Scientist: How does an antibody grip a site where strands bearing tyrosines and aliphatic side chains run beside a highly charged loop? The target is a Pollen Ole e 1 allergen and extensin family protein from Brassiceae, possibly one domain of it.

Its sequence is: MAQRITTLVMLIEILFLVNYVSQFATTAADNDGDVIHVAGKVMCQDCTLNYDKWINGSEPIKGAVVSITCMDERERVRYYGSDKTDERGQFDLILDKVLYGGKNLKPKLCTVRLVSSPDKSCDIPTDFGNGQSGVKLVQPFMVFKDLVKFVVGPFYYTTPMCETPKYENNY

The starting antibody Fv is: VH: EVQLVQSGAEVKKPGASVKVSCKASGYTFTYFPMHWVRQAPGQGLEWIGGIDPLDGEAVYRRKFQGRVTMTADTSTSTVYMELSSLRSEDTAVYYCARLLPPSSLYVWGQGTLVTVSS VL: DVQVTQSPSSLSASVGDRVTITCRSSQSLKTRLGYDLLSWYLHKPGKAPQLLIYEASKRASGVPDRFSGSGSGTDFTLTISSLQPEDFATYYCMQSYGNRFTFGQGTKVEIK

A model of the two together, with the target as the first chain:
């Protein structure tokens, strides 16, 4: 009787500690926020090559700019960010899901687009990978406790030897 | 091309009001807040306030609360700033600037000189 | 409201000099991601202000590499690594942490 009551009290205390730590960890995560990573690549594709070289022959573009625009449900922009690609053509857009004022970004209302290529020999945008039309963040690649990762693209630029699509920027 | 074009220079007497316009083009007007910043002669930049053009919600610097009103007309893509009970220290160049959320005043109008003199 | 204070109020420098300007906030401007809601502007008489730096350290589009921002929390620095003739101007920091923004008083960079 006394040993069983002591065991129950200890289990209740452990349960309170687990719940308290869980609540405190949730509060601490709210201070750090949910972090969203959006990774991808920007590549140069020469449209004059045959199909096999088109797929396998692309080269990374260093210093290409990609952007993310996140709206609310009333179609107001709540966040705009950008990143430049590294030597491997990789970018990583990093943003806080929780905006100032306590409002949350909804990844499905965020769109990732090509902005520019610094390579004058390969600065004609294509819509391969939807870099011009934009990619919405619908399906996460990985979900961690404090982090959600999306992977988009690759996005492609091409060379002047190709027909140039007409494009108008509204941002 | 994103552009903000402001109304022309104004000369006013103390006690009057002034209404400065800022017409936006090259983007969807309701997507971004519009802010107003001024510079009086020999002074630094001073933030006046900002407005969300979609719902007309505005926030003003406390110093201007009660004297300033910001409005937006979505049909003309134009924001207005009206400053009442003018004083000589309100003589300044007034700028509109579009906020790029969350934090930066990226695109600016050309400025509007408002002169308050007896 | 959050206040920001710049130092110095003015400075004299020559072309090619390294220039530093500091901005101190009355409270932390750091977001939960660890970036800071502080921006730097350049202003010349007769022209609109120009955004140089946002989020304390990110250069705006078209801003030369000689401009850099650093610092975190309450203390921030704008650095011009090699002053050019077009850089003689007044520089402002601005906090945008709250819904009411505040400019620093400005730092005038003059030719020596």
């Amino acid at each position: 009787m006394a040993q069983r009551i002591t065991t129950l009290v200890m289990l209740i205390e452990i349960l309170f500690l687990v719940n308290y730590v869980s609540q405190f960890a949730t509060t601490a995560a709210d201070n750090d926020g949910d972090v969203i990573h959006v990774a991808g690549k920007v590549m140069c594709q020469d449209c004059t090559l045959n199909y096999d070289k088109w797929i396998n022959g692309s080269e990374p573009i260093k210093g290409a700019v990609v952007s993310i625009t996140c709206m609310d449900e009333r179609e107001r922009v709540r966040y705009y960010g950008s990143d430049k690609t590294d030597e491997r053509g990789q970018f990583d857009l990093i943003l806080d899901k929780v905006l100032y004022g306590g409002k949350n970004l909804k990844p499905k209302l965020c769109t990732v687009r090509l902005v520019s290529s610094p390579d004058k020999s390969c600065d004609i945008p294509t819509d391969f990978g939807n870099g011009q039309s934009g990619v919405k963040l619908v399906q996460p690649f990985m979900v961690f406790k404090d982090l959600v990762k999306f992977v988009v693209g690759p996005f492609y630029y091409t060379t002047p030897m190709c027909e140039t699509p007409k494009y108008e920027n509204n941002y | 091309e994103v552009q903000l074009v402001q109304s022309g220079a104004e000369v006013k007497k103390p006690g009057a009001s002034v209404k400065v316009s800022c017409k936006a083009s090259g983007y969807t007007f309701t997507y971004f807040p519009m802010h107003w910043v001024r510079q009086a002669p020999g002074q630094g930049l001073e933030w006046i306030g900002g407005i969300d053009p979609l719902d007309g919600e505005a926030v003003y610097r406390r110093k201007f609360q009660g004297r300033v009103t910001m409005t937006a007309d979505t049909s003309t893509s134009t924001v207005y700033m009206e400053l009442s009970s003018l004083r000589s220290e309100d003589t300044a160049v007034y700028y509109c600037a579009r906020l790029l959320p969350p934090s930066s005043l990226y695109v600016w109008g050309q400025g509007t000189l408002v002169t308050v003199s007896s | 409201d959050v206040q920001v204070t710049q130092s110095p109020s003015s400075l004299s420098a020559s072309v090619g000099d390294r220039v530093t300007i500091t901005c101190r906030s009355s409270q932390s401007l750091k977001t939960r991601l660890g970036y800071d809601l502080l921006s730097w502007y350049l202003h010349k008489p007769g022209k609109a202000p120009q955004l140089l730096i946002y989020e304390a350290s990110k250069r705006a589009s078209g801003v030369p590499d000689r401009f850099s921002g650093s610092g975190s929390g309450t203390d921030f620095t704008l650095t011009i690594s090699s002053l050019q003739p077009e850089d003689f101007a007044t520089y402002y920091c601005m906090q945008s942490y709250g819904n009411r923004f505040t400019f620093g008083q400005g730092t005038k960079v003059e030719i020596k």

Colleague: HC and LC mark the binder's heavy and light chains, and numbering is sequential along each chain. All structures and binding effects here come from computation, not measurement.

Scientist: What happens to binding with P to I at HC position 101 plus Y to H at LC position 54?

Colleague: It likely drops sharply. In the parent sequence, our best so far, HC P101 in CDR-H3 rests against target V77 and R78 and makes a backbone hydrogen bond with target Y80. Framework LC Y54 only grazes target S82. The variant has no reliable pose, and neither mutation can be blamed separately.

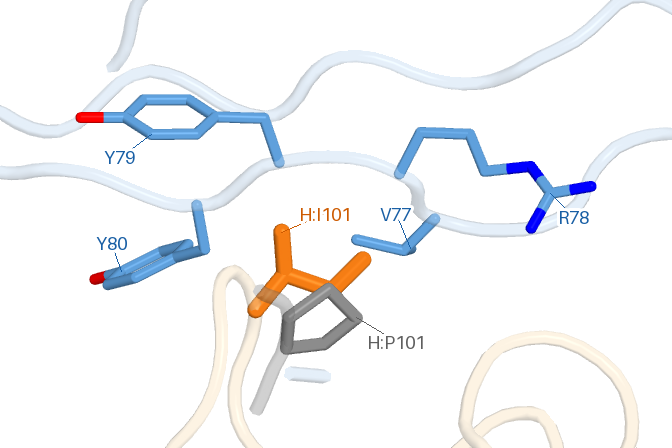
P to I at HC position 101, overlaid on the parent pose, with the old side chain gray, the new orange, and target V77 to Y80 blue. The close-ups each come from a single predicted structure, whose polar contacts are dashed; the discussion ignores those that don't recur across predictions.

Scientist: Does L to V at LC position 33 reduce affinity?

Colleague: No, predicted affinity rises, and this becomes the parent sequence. Either residue in CDR-L1 touches target V35, L95 and D96. Elsewhere, LC Y35 and E55 now engage target Y79, and LC N99 gains a backbone hydrogen bond to target Y100. The shorter valine may let the light chain settle better.

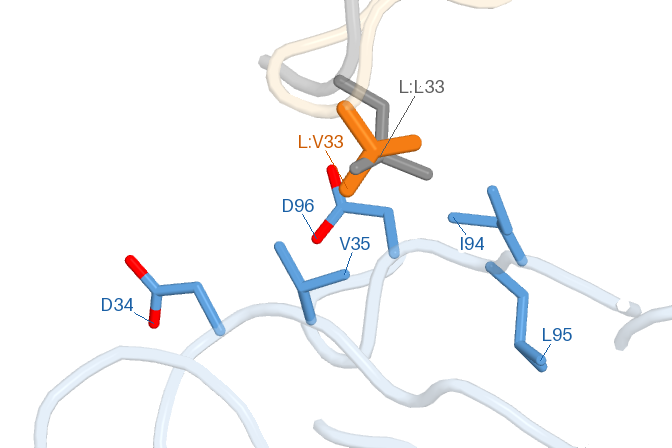
L to V at LC position 33, beside target V35, L95 and D96.

Scientist: Does P to A at HC position 102 help or hurt?

Colleague: It is predicted to hurt badly, leaving no dependable placement. This proline lies against target Y79, and alanine probably gives up both contact surface and loop rigidity.

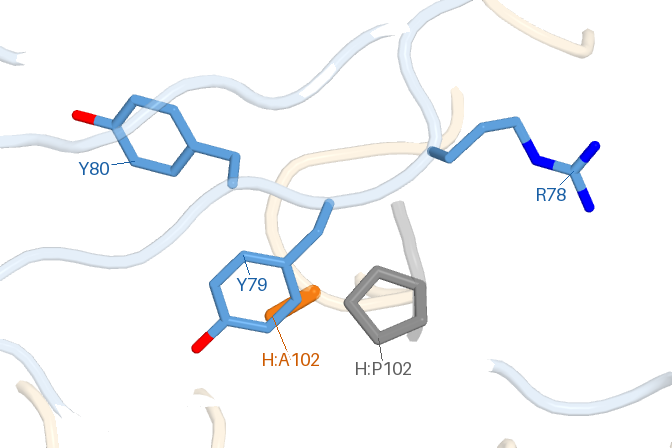
P to A at HC position 102, overlaid on the parent pose near target Y79.

Scientist: Tell me whether Y to R at HC position 31, with L to F at HC position 100, leaves binding better or worse.

Colleague: Far worse in the prediction, with no convincing complex. HC Y31 in CDR-H1 covers target M71, E75 and V77, while HC L100 meets target Y80. Either the new charge or the bulkier ring could disturb that fit.

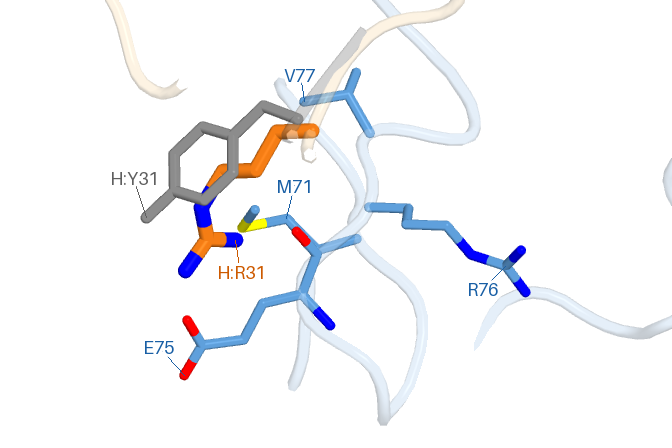
Y to R at HC position 31, overlaid on the parent pose near target M71, E75 and V77.

Scientist: D to I at HC position 55 would impair recognition. True?

Colleague: True, as modelled. This CDR-H2 aspartate forms salt bridges with target R74 and R76, which uncharged isoleucine merely brushes. LC hydrogen bonds to target Y79 and Y100 also disappear.

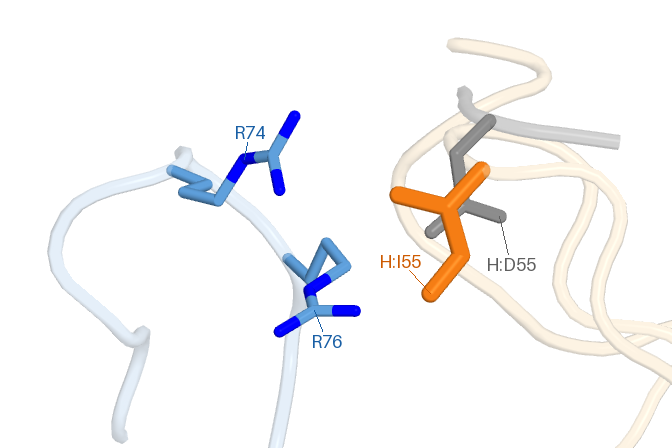
D to I at HC position 55, beside target R74 and R76.

Scientist: What happens with P to D at HC position 101?

Colleague: Binding likely falls steeply, and no clear pose emerges. Although target R78 is nearby, a negative charge apparently cannot replace proline's packing and backbone constraint.

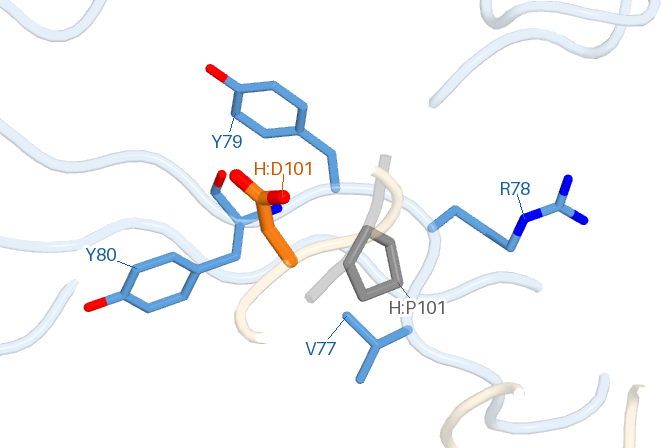
P to D at HC position 101, overlaid on the parent pose near target V77 to Y80.

Scientist: Do Y to N at HC position 31 and V to L at LC position 33 reduce affinity?

Colleague: Yes, predicted affinity falls greatly. The pair removes the ring against target M71, E75 and V77 and restores the less favored leucine. Without a trustworthy pose, the new contacts are unknown.

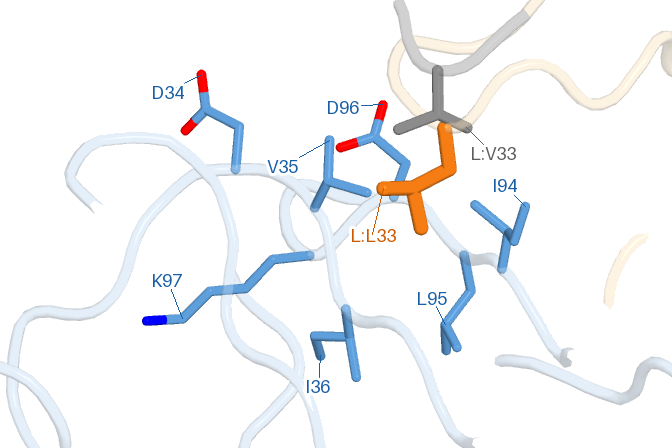
V to L at LC position 33, overlaid on the parent pose near target V35, L95 and D96.

Scientist: Does Y to H at HC position 31, with R to M at LC position 32, help or hurt?

Colleague: It likely hurts. Histidine keeps the backbone bond to target V77 and hydrogen-bonds to the target E75 backbone, but loses packing against target M71 and V77. Methionine gives up the arginine's salt bridge to target D96. The pose shifts, and a new hydrogen bond from LC T31 to that aspartate seems insufficient compensation.

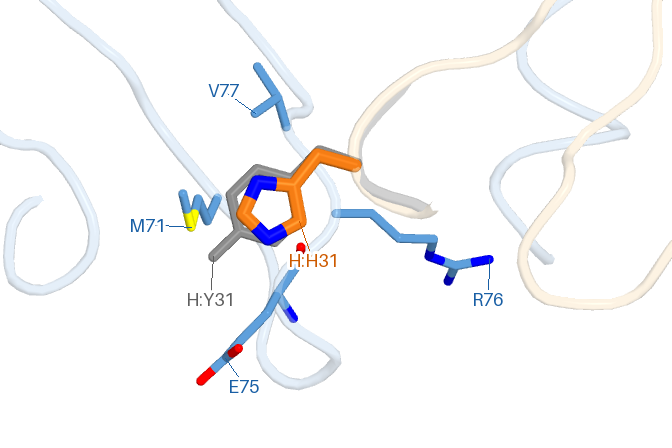
Y to H at HC position 31 near target M71, E75 and V77, with the parent overlaid on the new pose.

Scientist: Is binding better or worse with Y to D at HC position 106 and N to D at LC position 99?

Colleague: Better, by prediction, so both enter the parent sequence. The contacts don't explain why. HC position 106 in CDR-H3 has no steady target contact either way, and LC position 99 in CDR-L3 still touches target Y100 but loses its backbone hydrogen bond.

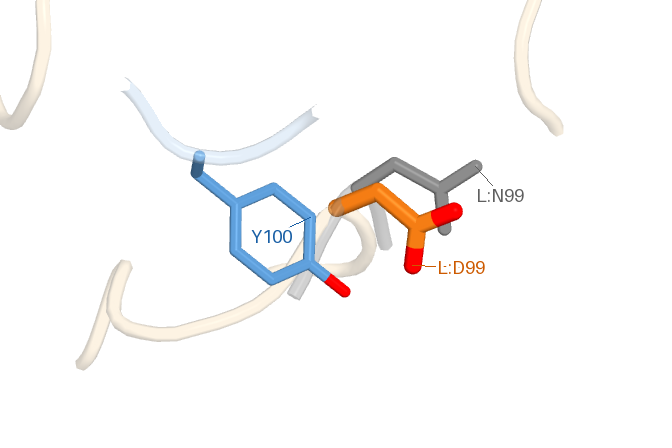
N to D at LC position 99, beside target Y100.

Scientist: T to I at HC position 30 plus L to F at HC position 100 would impair recognition. True?

Colleague: True, severely, in a prediction with no reliable pose. HC T30 only skims target E75 and R76. Both trials containing HC F100 fare badly, suggesting crowding at target Y80, though neither isolates it.

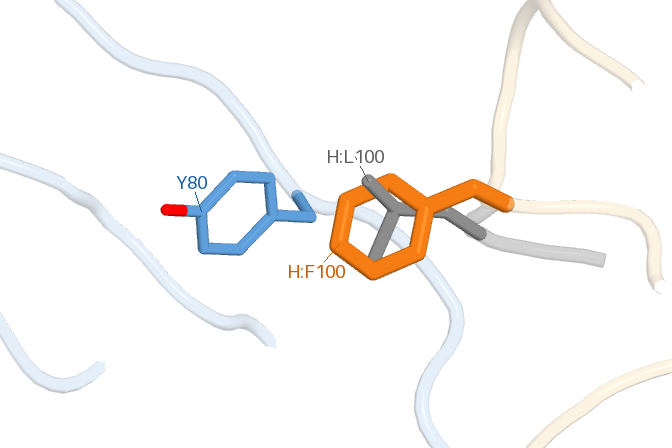
L to F at HC position 100, beside target Y80.

Scientist: What happens with L to I at HC position 100?

Colleague: Binding likely goes down. Isoleucine still meets target Y80, but LC E55 loses its hydrogen bond to target Y79, even as HC D55 gains a salt bridge with target R74. Branching nearer the backbone may alter the loop's fit.

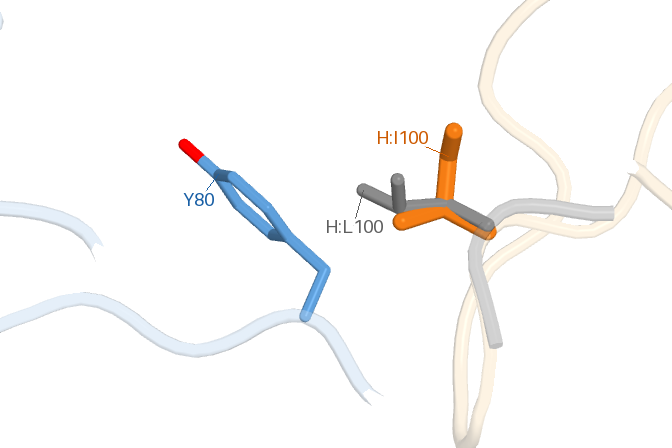
L to I at HC position 100, beside target Y80.

Scientist: Do Y to N at HC position 31 and D to N at LC position 99 reduce affinity?

Colleague: Yes, computed affinity declines. HC N31 keeps the backbone bond to target V77 without tyrosine's packing, and LC N99 hardly reaches target Y100. Either loss could contribute.

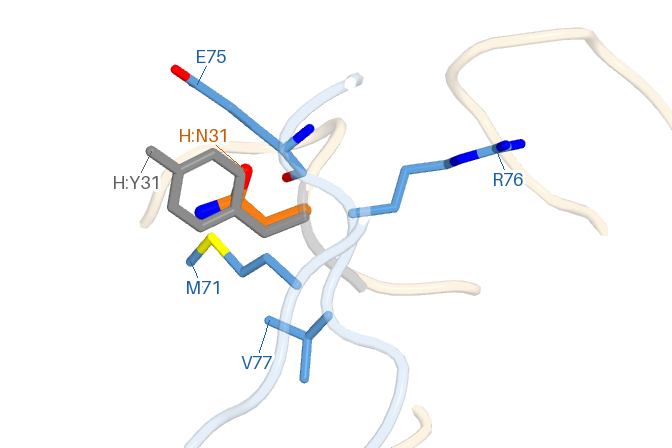
Y to N at HC position 31, beside target M71, E75 and V77.

Scientist: Does P to E at HC position 101 help or hurt?

Colleague: It likely hurts greatly, with no credible placement. A longer reach toward target R78 seems to serve no better than aspartate's.

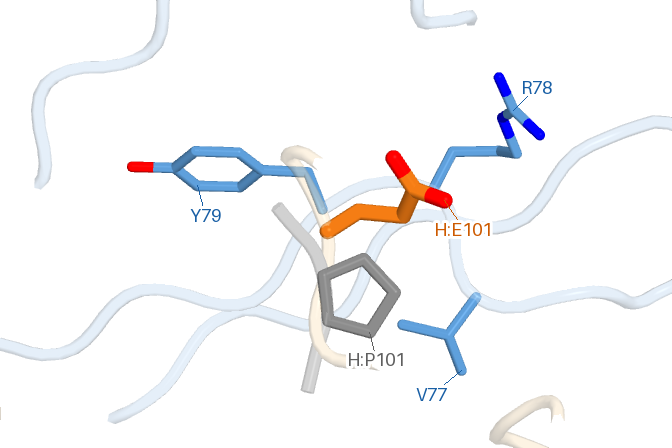
P to E at HC position 101, beside target V77, R78 and Y79.

Scientist: Tell me whether P to L at HC position 101 binds better or worse.

Colleague: Much worse, as predicted, and the pose is uncertain. Hydrophobicity alone apparently cannot reproduce proline's fit against target V77 and R78.

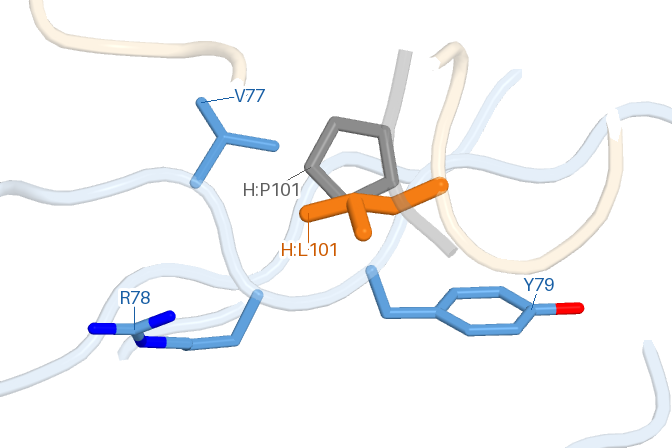
P to L at HC position 101, beside target V77, R78 and Y79.

Scientist: P to M at HC position 101 would impair recognition. True?

Colleague: True, the expected loss is large. Even flexible methionine yields no convincing complex. Proline's ring may hold the backbone in shape for its bond with target Y80.

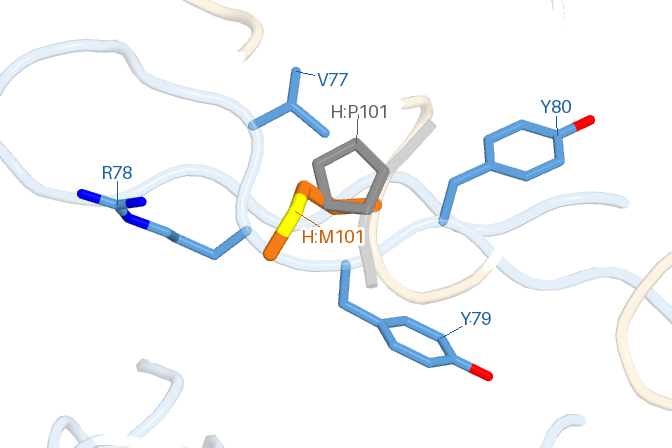
P to M at HC position 101, overlaid on the parent pose near target V77 to Y80.

Scientist: What happens with F to W at HC position 32?

Colleague: Binding likely stays put, and the parent sequence keeps phenylalanine. The larger CDR-H1 ring retains target V77 and reaches target Y80, but HC Y31 loses its packing against that valine, perhaps cancelling the gain.

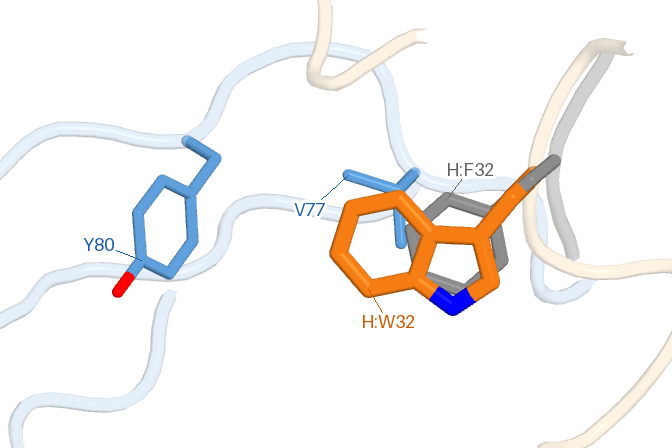
F to W at HC position 32, beside target V77 and Y80.

Scientist: Does Y to K at LC position 35 reduce affinity?

Colleague: No, it raises predicted affinity and is kept. The CDR-L1 tyrosine leans on target Y79, whereas lysine hydrogen-bonds to it and to the target I94 backbone. HC L99, P101 and P102 gain packing against target Y100, while LC V33 loses target L95. Lysine's long, amine-tipped chain may suit these polar partners better.

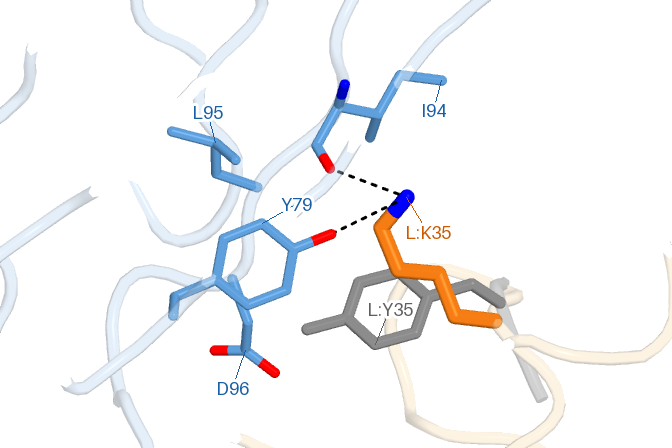
Y to K at LC position 35, beside target Y79 and I94.

Scientist: Which design is best overall?

Colleague: The one combining L to V at LC position 33, Y to K at LC position 35, N to D at LC position 99 and Y to D at HC position 106. It is predicted to bind far better than the start, with a confidently modelled interface.

Its sequence is: VH: EVQLVQSGAEVKKPGASVKVSCKASGYTFTYFPMHWVRQAPGQGLEWIGGIDPLDGEAVYRRKFQGRVTMTADTSTSTVYMELSSLRSEDTAVYYCARLLPPSSLDVWGQGTLVTVSS VL: DVQVTQSPSSLSASVGDRVTITCRSSQSLKTRVGKDLLSWYLHKPGKAPQLLIYEASKRASGVPDRFSGSGSGTDFTLTISSLQPEDFATYYCMQSYGDRFTFGQGTKVEIK

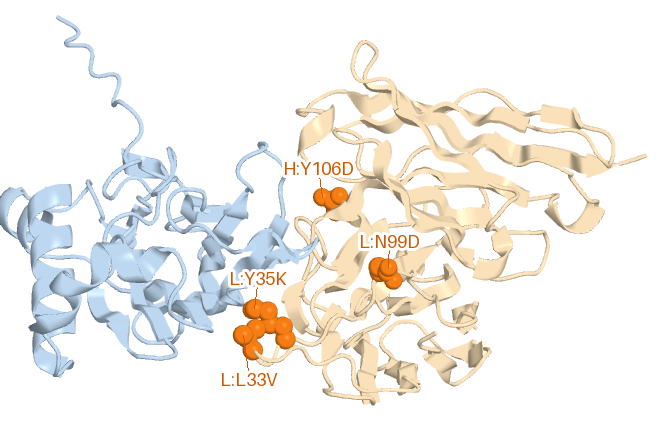
The final complex, with the target pale blue, the binder pale orange, and side chains differing from the start as orange spheres.

Scientist: So what does this target want from a binder?

Colleague: The predictions favor leucine at HC position 100 and prolines at HC positions 101 and 102, fitted along target V77 to Y80. They favor tyrosine at HC position 31, with phenylalanine or tryptophan next to it at 32. Complementary charges flank this core: HC D52 and D55 face target R76, and LC R32 faces target D34 and D96. Valine is preferred at LC position 33 and a hydrogen-bonding lysine at LC position 35. Aspartates at HC position 106 and LC position 99 are favored as a pair, and the evidence for HC Y31 and LC R32 also comes from paired mutations.

The predictions argue against replacing either proline, changing the shape of HC L100, or trading the charge of HC D55 for a hydrophobic side chain.